The target is a bacterial NUDIX domain-containing protein.

Target sequence: MNQKKLSSGIAILYWDVKNSEYLYLLLKAYQYWDFPKGMVEKNETPLQAAKREVQEETAIEELDFRWGEIYKETGPYRAGKVARYYIAQVNSCDVSLLANPETGKPEHQDYKWFRFGEANSIVSPRVKSVLLWVNSIVSQPQDNS

Starting minibinder sequence: DELRRQIDYTLGEIDYTVGAIAETIRTDGDSRAGQAELRSLLAFLQRAVALLAPQVAEFIRRQ

Co-folded model of the target and the binder:
């Protein structure tokens, strides 16, 4: 008996002024790199869940949704799973992999801020679809005339 | 348990990849871009199955 299950997360970007490029925050779970995300709980919206999971997994609280509250979903796949990803920018690379209260250990074993090409070479096809979508949005020139 | 979660994660990525292969064949299978995508998907699938096999073997060993 399988039901649709929604995870919600955020592709988090940092503008690296020194190299004039965005960096992408990825977290390592087992052998896989993905954006921070987690299951949407009964009494929250998908966006609320995404912000909560980011805070719980990385301690990041200040998120700038400058591209809007747009998202991309992967799935449904195995057992009706859907993963939704929003886009936000941060002004600091500070990340703390907080312990899960039930296990006493962080949910993820590592994190890294990846350049696009690095991220594109390491993520699964599912996460790559999200990465490419994000990159297409954040690489568009801003019109400040 | 941790092993079940690892297996479930790997199976999810395999399932997505199989769907992506089928879709690419259907919509773009004859193009240079589609062929490049298929090669990339195949390479990932091979690695994911290689990870899955020992995970399942360990699961069997634990009963």
């Amino acid at each position: 008996m399988n039901q649709k299950k929604l995870s919600s997360g955020i592709a988090i970007l940092y503008w690296d002024v020194k190299n004039s490029e965005y960096l992408y925050l990825l977290l390592k779970a087992y052998q896989y790199w993905d954006f921070p995300k987690g299951m949407v709980e009964k009494n929250e919206t998908p966006l609320q869940a995404a912000k909560r999971e980011v805070q719980e997994e990385t301690a990041i609280e200040e998120l700038d949704f400058r591209w809007g509250e747009i998202y991309k979903e992967t799935g449904p796949y195995r057992a009706g799973k859907v993963a939704r990803y929003y886009i936000a920018q941060v002004n600091s690379c500070d990340v703390s992999l907080l312990a899960n209260p039930e296990t006493g250990k962080p949910e993820h074993q590592d994190y890294k801020w990846f350049r696009f090409g690095e991220a594109n070479s390491i993520v699964s096809p599912r996460v790559k679809s999200v990465l490419l979508w994000v990159n297409s949005i954040v690489s568009q020139p801003q019109d400040n005339s | 348990d941790e092993l079940r979660r690892q297996i479930d994660y790997t199976l999810g990525e395999i399932d997505y990849t199989v769907g992506a292969i089928a879709e690419t064949i259907r919509t773009d299978g004859d193009s240079r871009a589609g062929q490049a995508e298929l090669r990339s998907l195949l390479a990932f699938l091979q690695r994911a199955v290689a990870l899955l096999a020992p995970q399942v073997a360990e699961f069997i060993r634990r009963q």

All structures and outcomes described here were predicted by computation, and none was measured in an experiment.

## Design 1: E13D

E13D weakened predicted binding. In the binder's first helix, Glu13 had lain against the target's Tyr32, Ser124 and Arg126, with a hydrogen bond to the serine and a salt bridge to the arginine. Aspartate kept the polar links but lost the packing, probably because it is one carbon shorter. The starting sequence remained the working design.

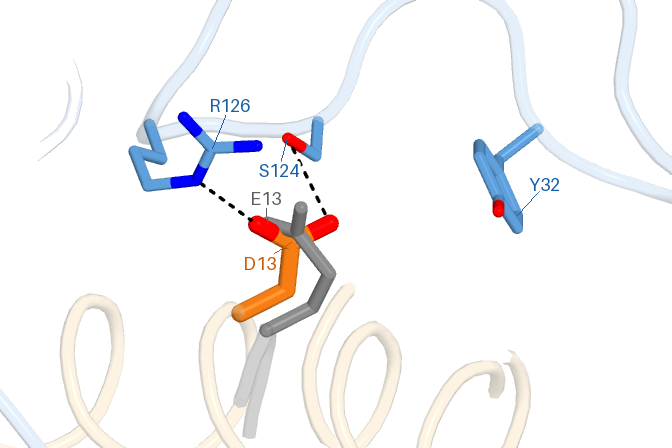
E13D, with the old side chain in gray, the new one in orange, and target residues Tyr32, Ser124 and Arg126 in blue. These views use one predicted model apiece and draw its polar contacts as dashes; the text goes by what most predictions agree on, which may be fewer bonds.

## Design 2: E13I

With E13I, predicted binding was much weaker. Isoleucine still touched the target's Tyr32, but its hydrocarbon side chain could neither hydrogen-bond to Ser124 nor pair with Arg126. The comparison with aspartate suggested that these polar links mattered greatly.

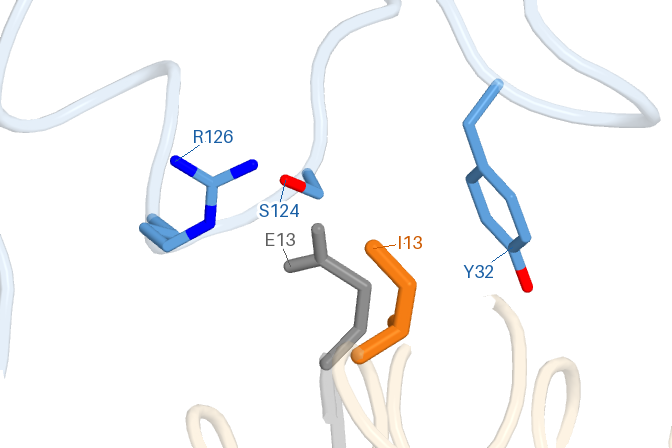
E13I beside target residues Tyr32, Ser124 and Arg126.

## Design 3: F44E

F44E left predicted affinity about the same and was not kept. From the binder's second helix, Phe44 had covered the target's Tyr32, Ser124 and Pro125. Glutamate stayed against Pro125 and hydrogen-bonded to Tyr32, while the binder's Gln6 and Arg47 gained hydrogen bonds to the target's Gln31. These polar gains may have offset the lost packing.

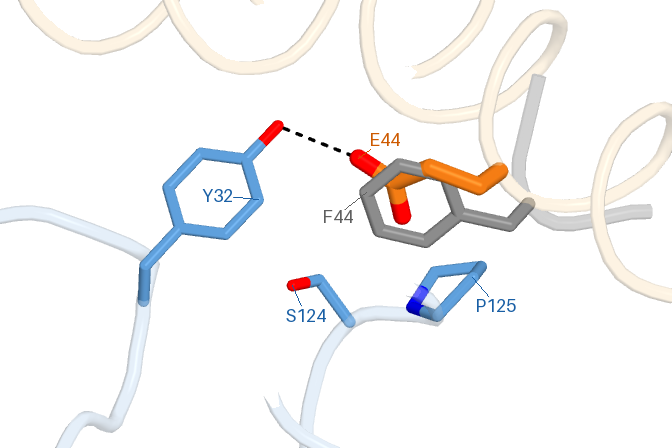
F44E with the target's Tyr32, Ser124 and Pro125.

## Design 4: L51I

Predicted binding was essentially unchanged by L51I, so leucine stayed. Either side chain at this second-helix position rested against the target's Gln31, which apparently tolerated a change in branching. A new hydrogen bond from the binder's Arg5 to the target's Tyr30 brought no evident benefit.

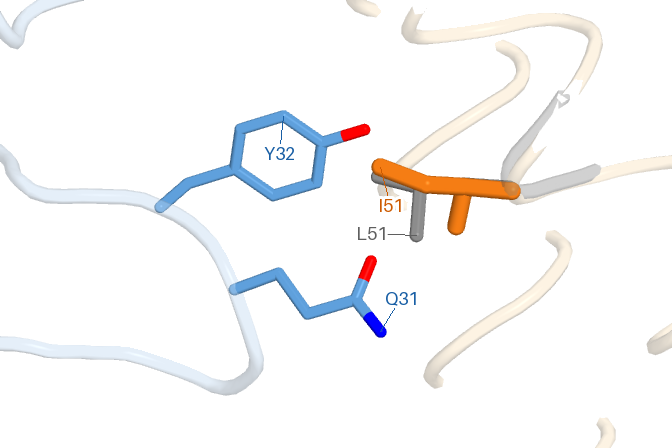
L51I near target residues Gln31 and Tyr32.

## Design 5: Y16Q

Y16Q was expected to reduce affinity sharply. Tyr16, on the binder's first helix, had leaned on the target's Pro125 and Arg126, both good partners for a flat aromatic ring. The glutamine mutant could not be placed reliably on the target, so loss of that ring surface is only a plausible explanation.

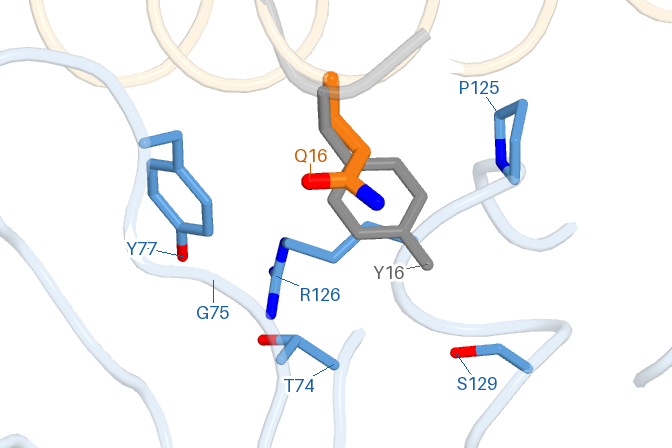
Y16Q shown with target residues including Tyr77, Pro125 and Arg126.

## Design 6: F44Y

F44Y made no appreciable difference to predicted binding and was set aside. The ring still met the target's Ser124 and Pro125 but no longer Tyr32, which gained a hydrogen bond with the binder's Thr10. Together with the glutamate result, this pointed to a tolerant position.

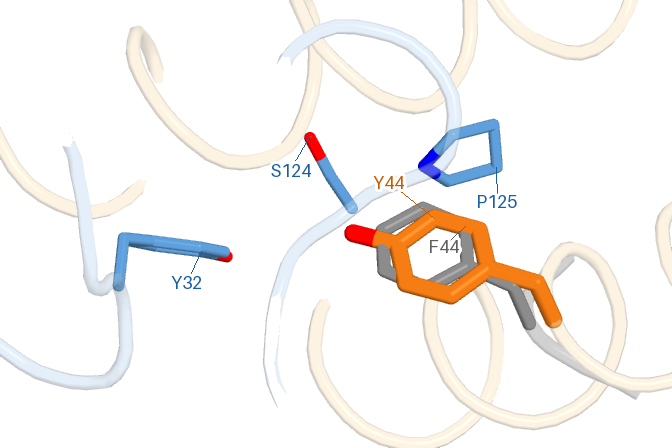
F44Y alongside the target's Tyr32, Ser124 and Pro125.

## Design 7: E13L

Predicted binding was far weaker with E13L. No dependable model of the complex emerged, leaving no new contacts to inspect. Like isoleucine, leucine lacks the carboxylate that had engaged the target's Ser124 and Arg126, which probably accounted for the loss.

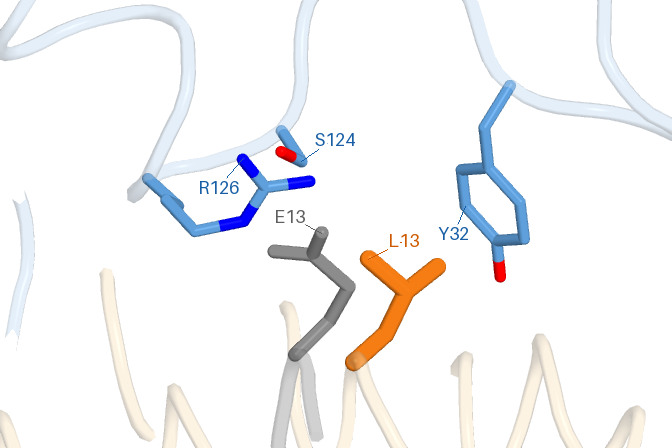
E13L shown with target residues Tyr32, Ser124 and Arg126.

## Design 8: A48L

A48L was expected to reduce affinity. Alanine at this second-helix position only grazed the target's Tyr32, and leucine did no more. Meanwhile, the binder's Glu13 and Phe44 lost their packing against Tyr32, as did its Tyr9 against the target's Tyr30. The extra bulk may have disturbed neighbouring contacts more than new hydrogen bonds elsewhere could repay.

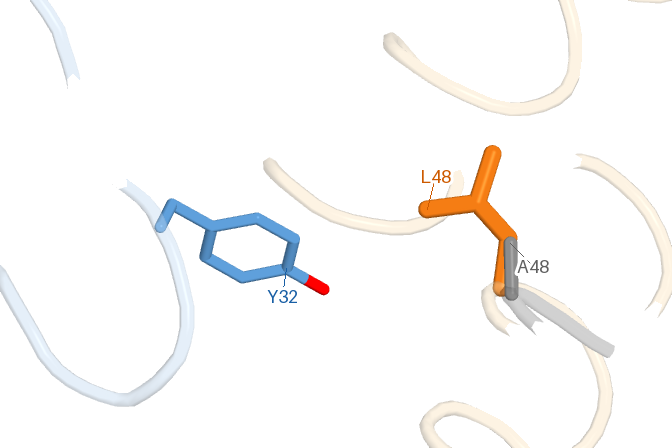
A48L and the target's Tyr32.

## Design 9: Y16L

Y16L made predicted binding much weaker. Leucine touched the target's Tyr77 and Arg126 but not Pro125, and the binder sat differently. Its Asp8 lost salt bridges to the target's Arg78 and Lys81, and its Leu11 came away from Arg78. Hydrophobic character alone seemed unable to replace the tyrosine.

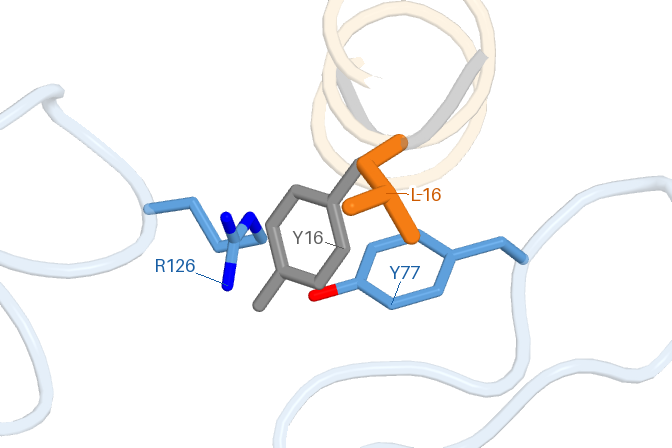
Y16L near the target's Tyr77 and Arg126, with the old binder overlaid on the new pose.

## Design 10: Q6E

Q6E made predicted binding stronger, and this mutant became the working design. Glutamate lay against the target's Tyr30, as glutamine had, while Glu2, a turn earlier in the binder's first helix, exchanged packing against Tyr30 for a hydrogen bond to it. These small shifts did not clearly explain the gain, although added negative charge might suit a site rich in arginine and lysine.

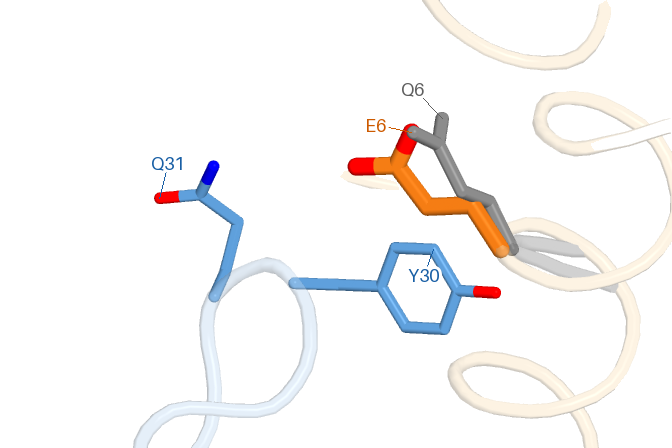
Q6E beside target residues Tyr30 and Gln31.

## Design 11: E13Q

Adding E13Q to the working design was expected to reduce affinity greatly. Glutamine preserved the contact with the target's Tyr32 and the hydrogen bond to Ser124, but lost the salt bridge to Arg126. Because glutamine is nearly glutamate's shape, this was the clearest sign that the charge itself mattered.

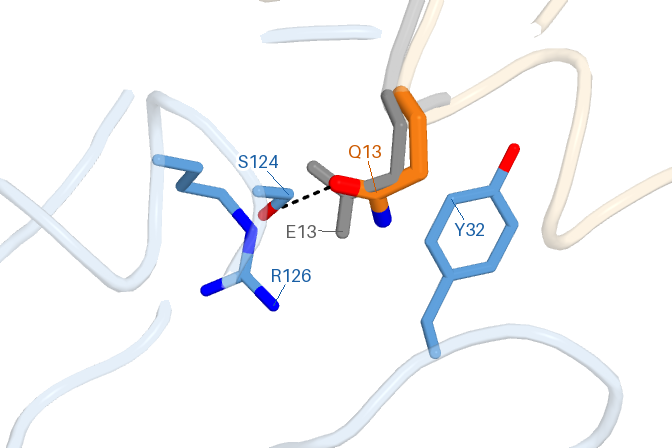
E13Q with the target's Tyr32, Ser124 and Arg126.

## Design 12: G12W

G12W gave weaker predicted binding. Gly12, in the binder's first helix, had scarcely reached the target's Tyr77 and Arg78, whereas tryptophan spread across its Lys37, Lys81, Ala83 and Arg126. However, the binder's Asp8 and Leu11 lost their hold on Arg78, suggesting that the large ring was accommodated at the expense of existing interactions.

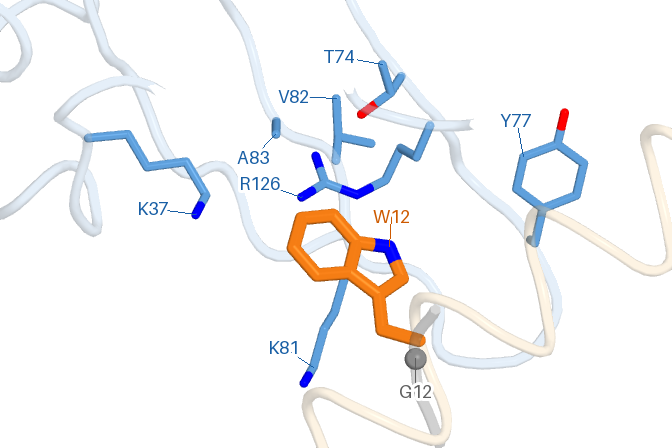
G12W among target residues including Lys37, Lys81, Ala83 and Arg126.

## Design 13: Y16D

Predicted affinity fell with Y16D. Aspartate gave up the ring's packing against the target's Pro125 and Arg126, instead touching Tyr77 and forming salt bridges with Lys81 and Arg126. The binder's Asp8 lost its own salt bridges, and its Leu11 left the target's Arg78. The new charge pairs appeared to compensate only in part.

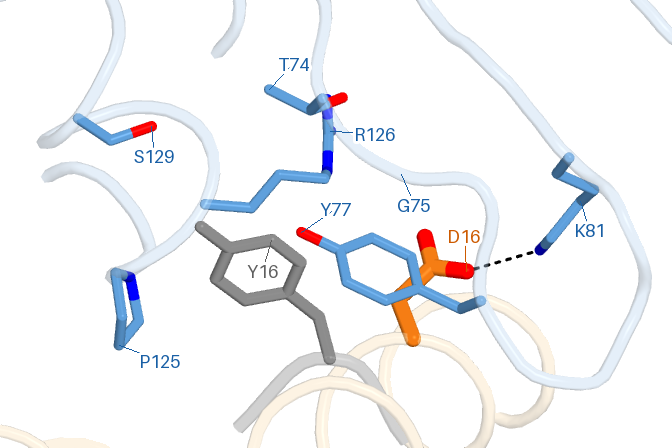
Y16D with target residues including Tyr77, Lys81, Pro125 and Arg126.

## Design 14: Y16V

Much weaker predicted binding followed Y16V. Valine, like leucine, contacted the target's Tyr77 and Arg126 while missing Pro125. A short, branched side chain presumably could not span the surface that tyrosine had covered.

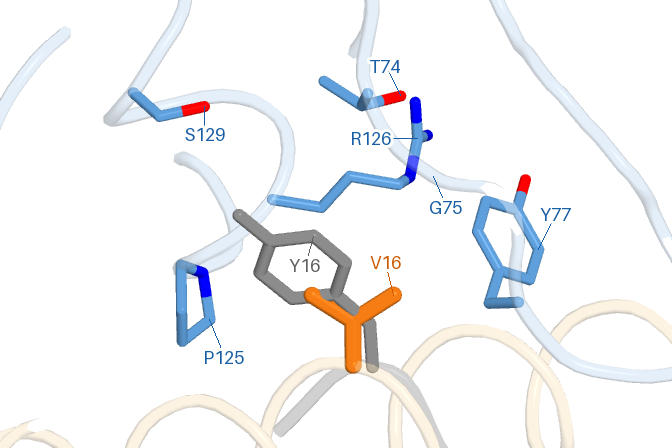
Y16V near target residues including Tyr77, Pro125 and Arg126.

## Design 15: G12D

G12D was expected to enhance affinity, and it joined Q6E in the working design. Where glycine had offered almost nothing, aspartate nestled against the target's Tyr77 and Lys81 and formed salt bridges with Arg78 and Lys81. The binder's Asp8 lost its pairing with Lys81 but kept the one with Arg78. A compact acid evidently suited this basic patch better than tryptophan's bulk.

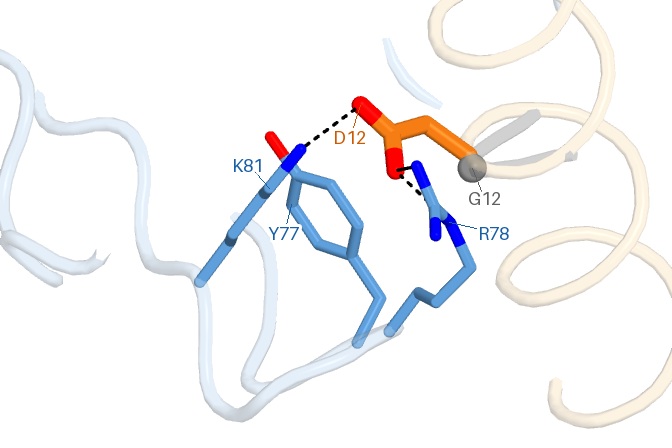
G12D beside the target's Tyr77, Arg78 and Lys81.

## Design 16: D15S

With D15S, predicted binding held about level, and the mutation was not carried forward. Serine at this first-helix position reproduced aspartate's contact with the target's Arg78, including the hydrogen bond to its backbone. Asp15 had formed no salt bridge, which may be why its charge was dispensable.

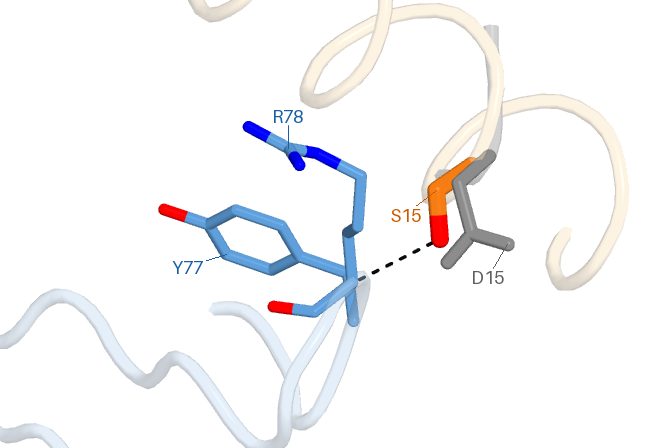
D15S next to target residues Tyr77 and Arg78.

## The resulting design

The best design overall was Q6E+G12D, with far stronger predicted binding than the starting minibinder and a confidently modelled interface.

Final sequence: DELRREIDYTLDEIDYTVGAIAETIRTDGDSRAGQAELRSLLAFLQRAVALLAPQVAEFIRRQ

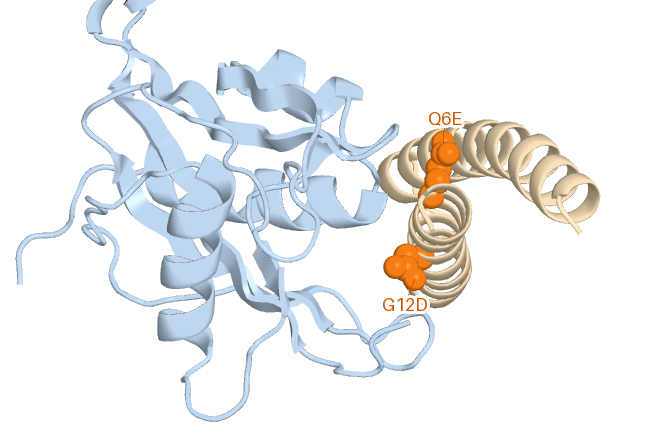
The whole final complex, with the target in pale blue, the binder in pale orange and the Q6E+G12D side chains as orange spheres.

## What the target wants from a binder

The predictions favored a first helix that presents acidic side chains to the target's basic residues. Binder position 13 needed glutamate, apparently for both charge and reach, to engage the target's Tyr32, Ser124 and Arg126. Aspartate was preferred at binder position 12, facing the target's Arg78 and Lys81. Glutamate was also favored at binder position 6, beside the target's Tyr30, for less certain reasons.

At binder position 16, tyrosine outperformed every replacement tried, probably because its ring covered the target's Pro125 and Arg126 together. The binder's Asp8, Tyr9 and Leu11 also lined the interface, but were never mutated. Its positions 15, 44 and 51 accepted the substitutions tried without predicted gain.

The predictions argued against shortening or neutralizing the binder's Glu13, replacing its Tyr16 with a smaller nonaromatic residue, or adding hydrophobic bulk at positions 12 and 48, where larger side chains came with the loss of existing contacts.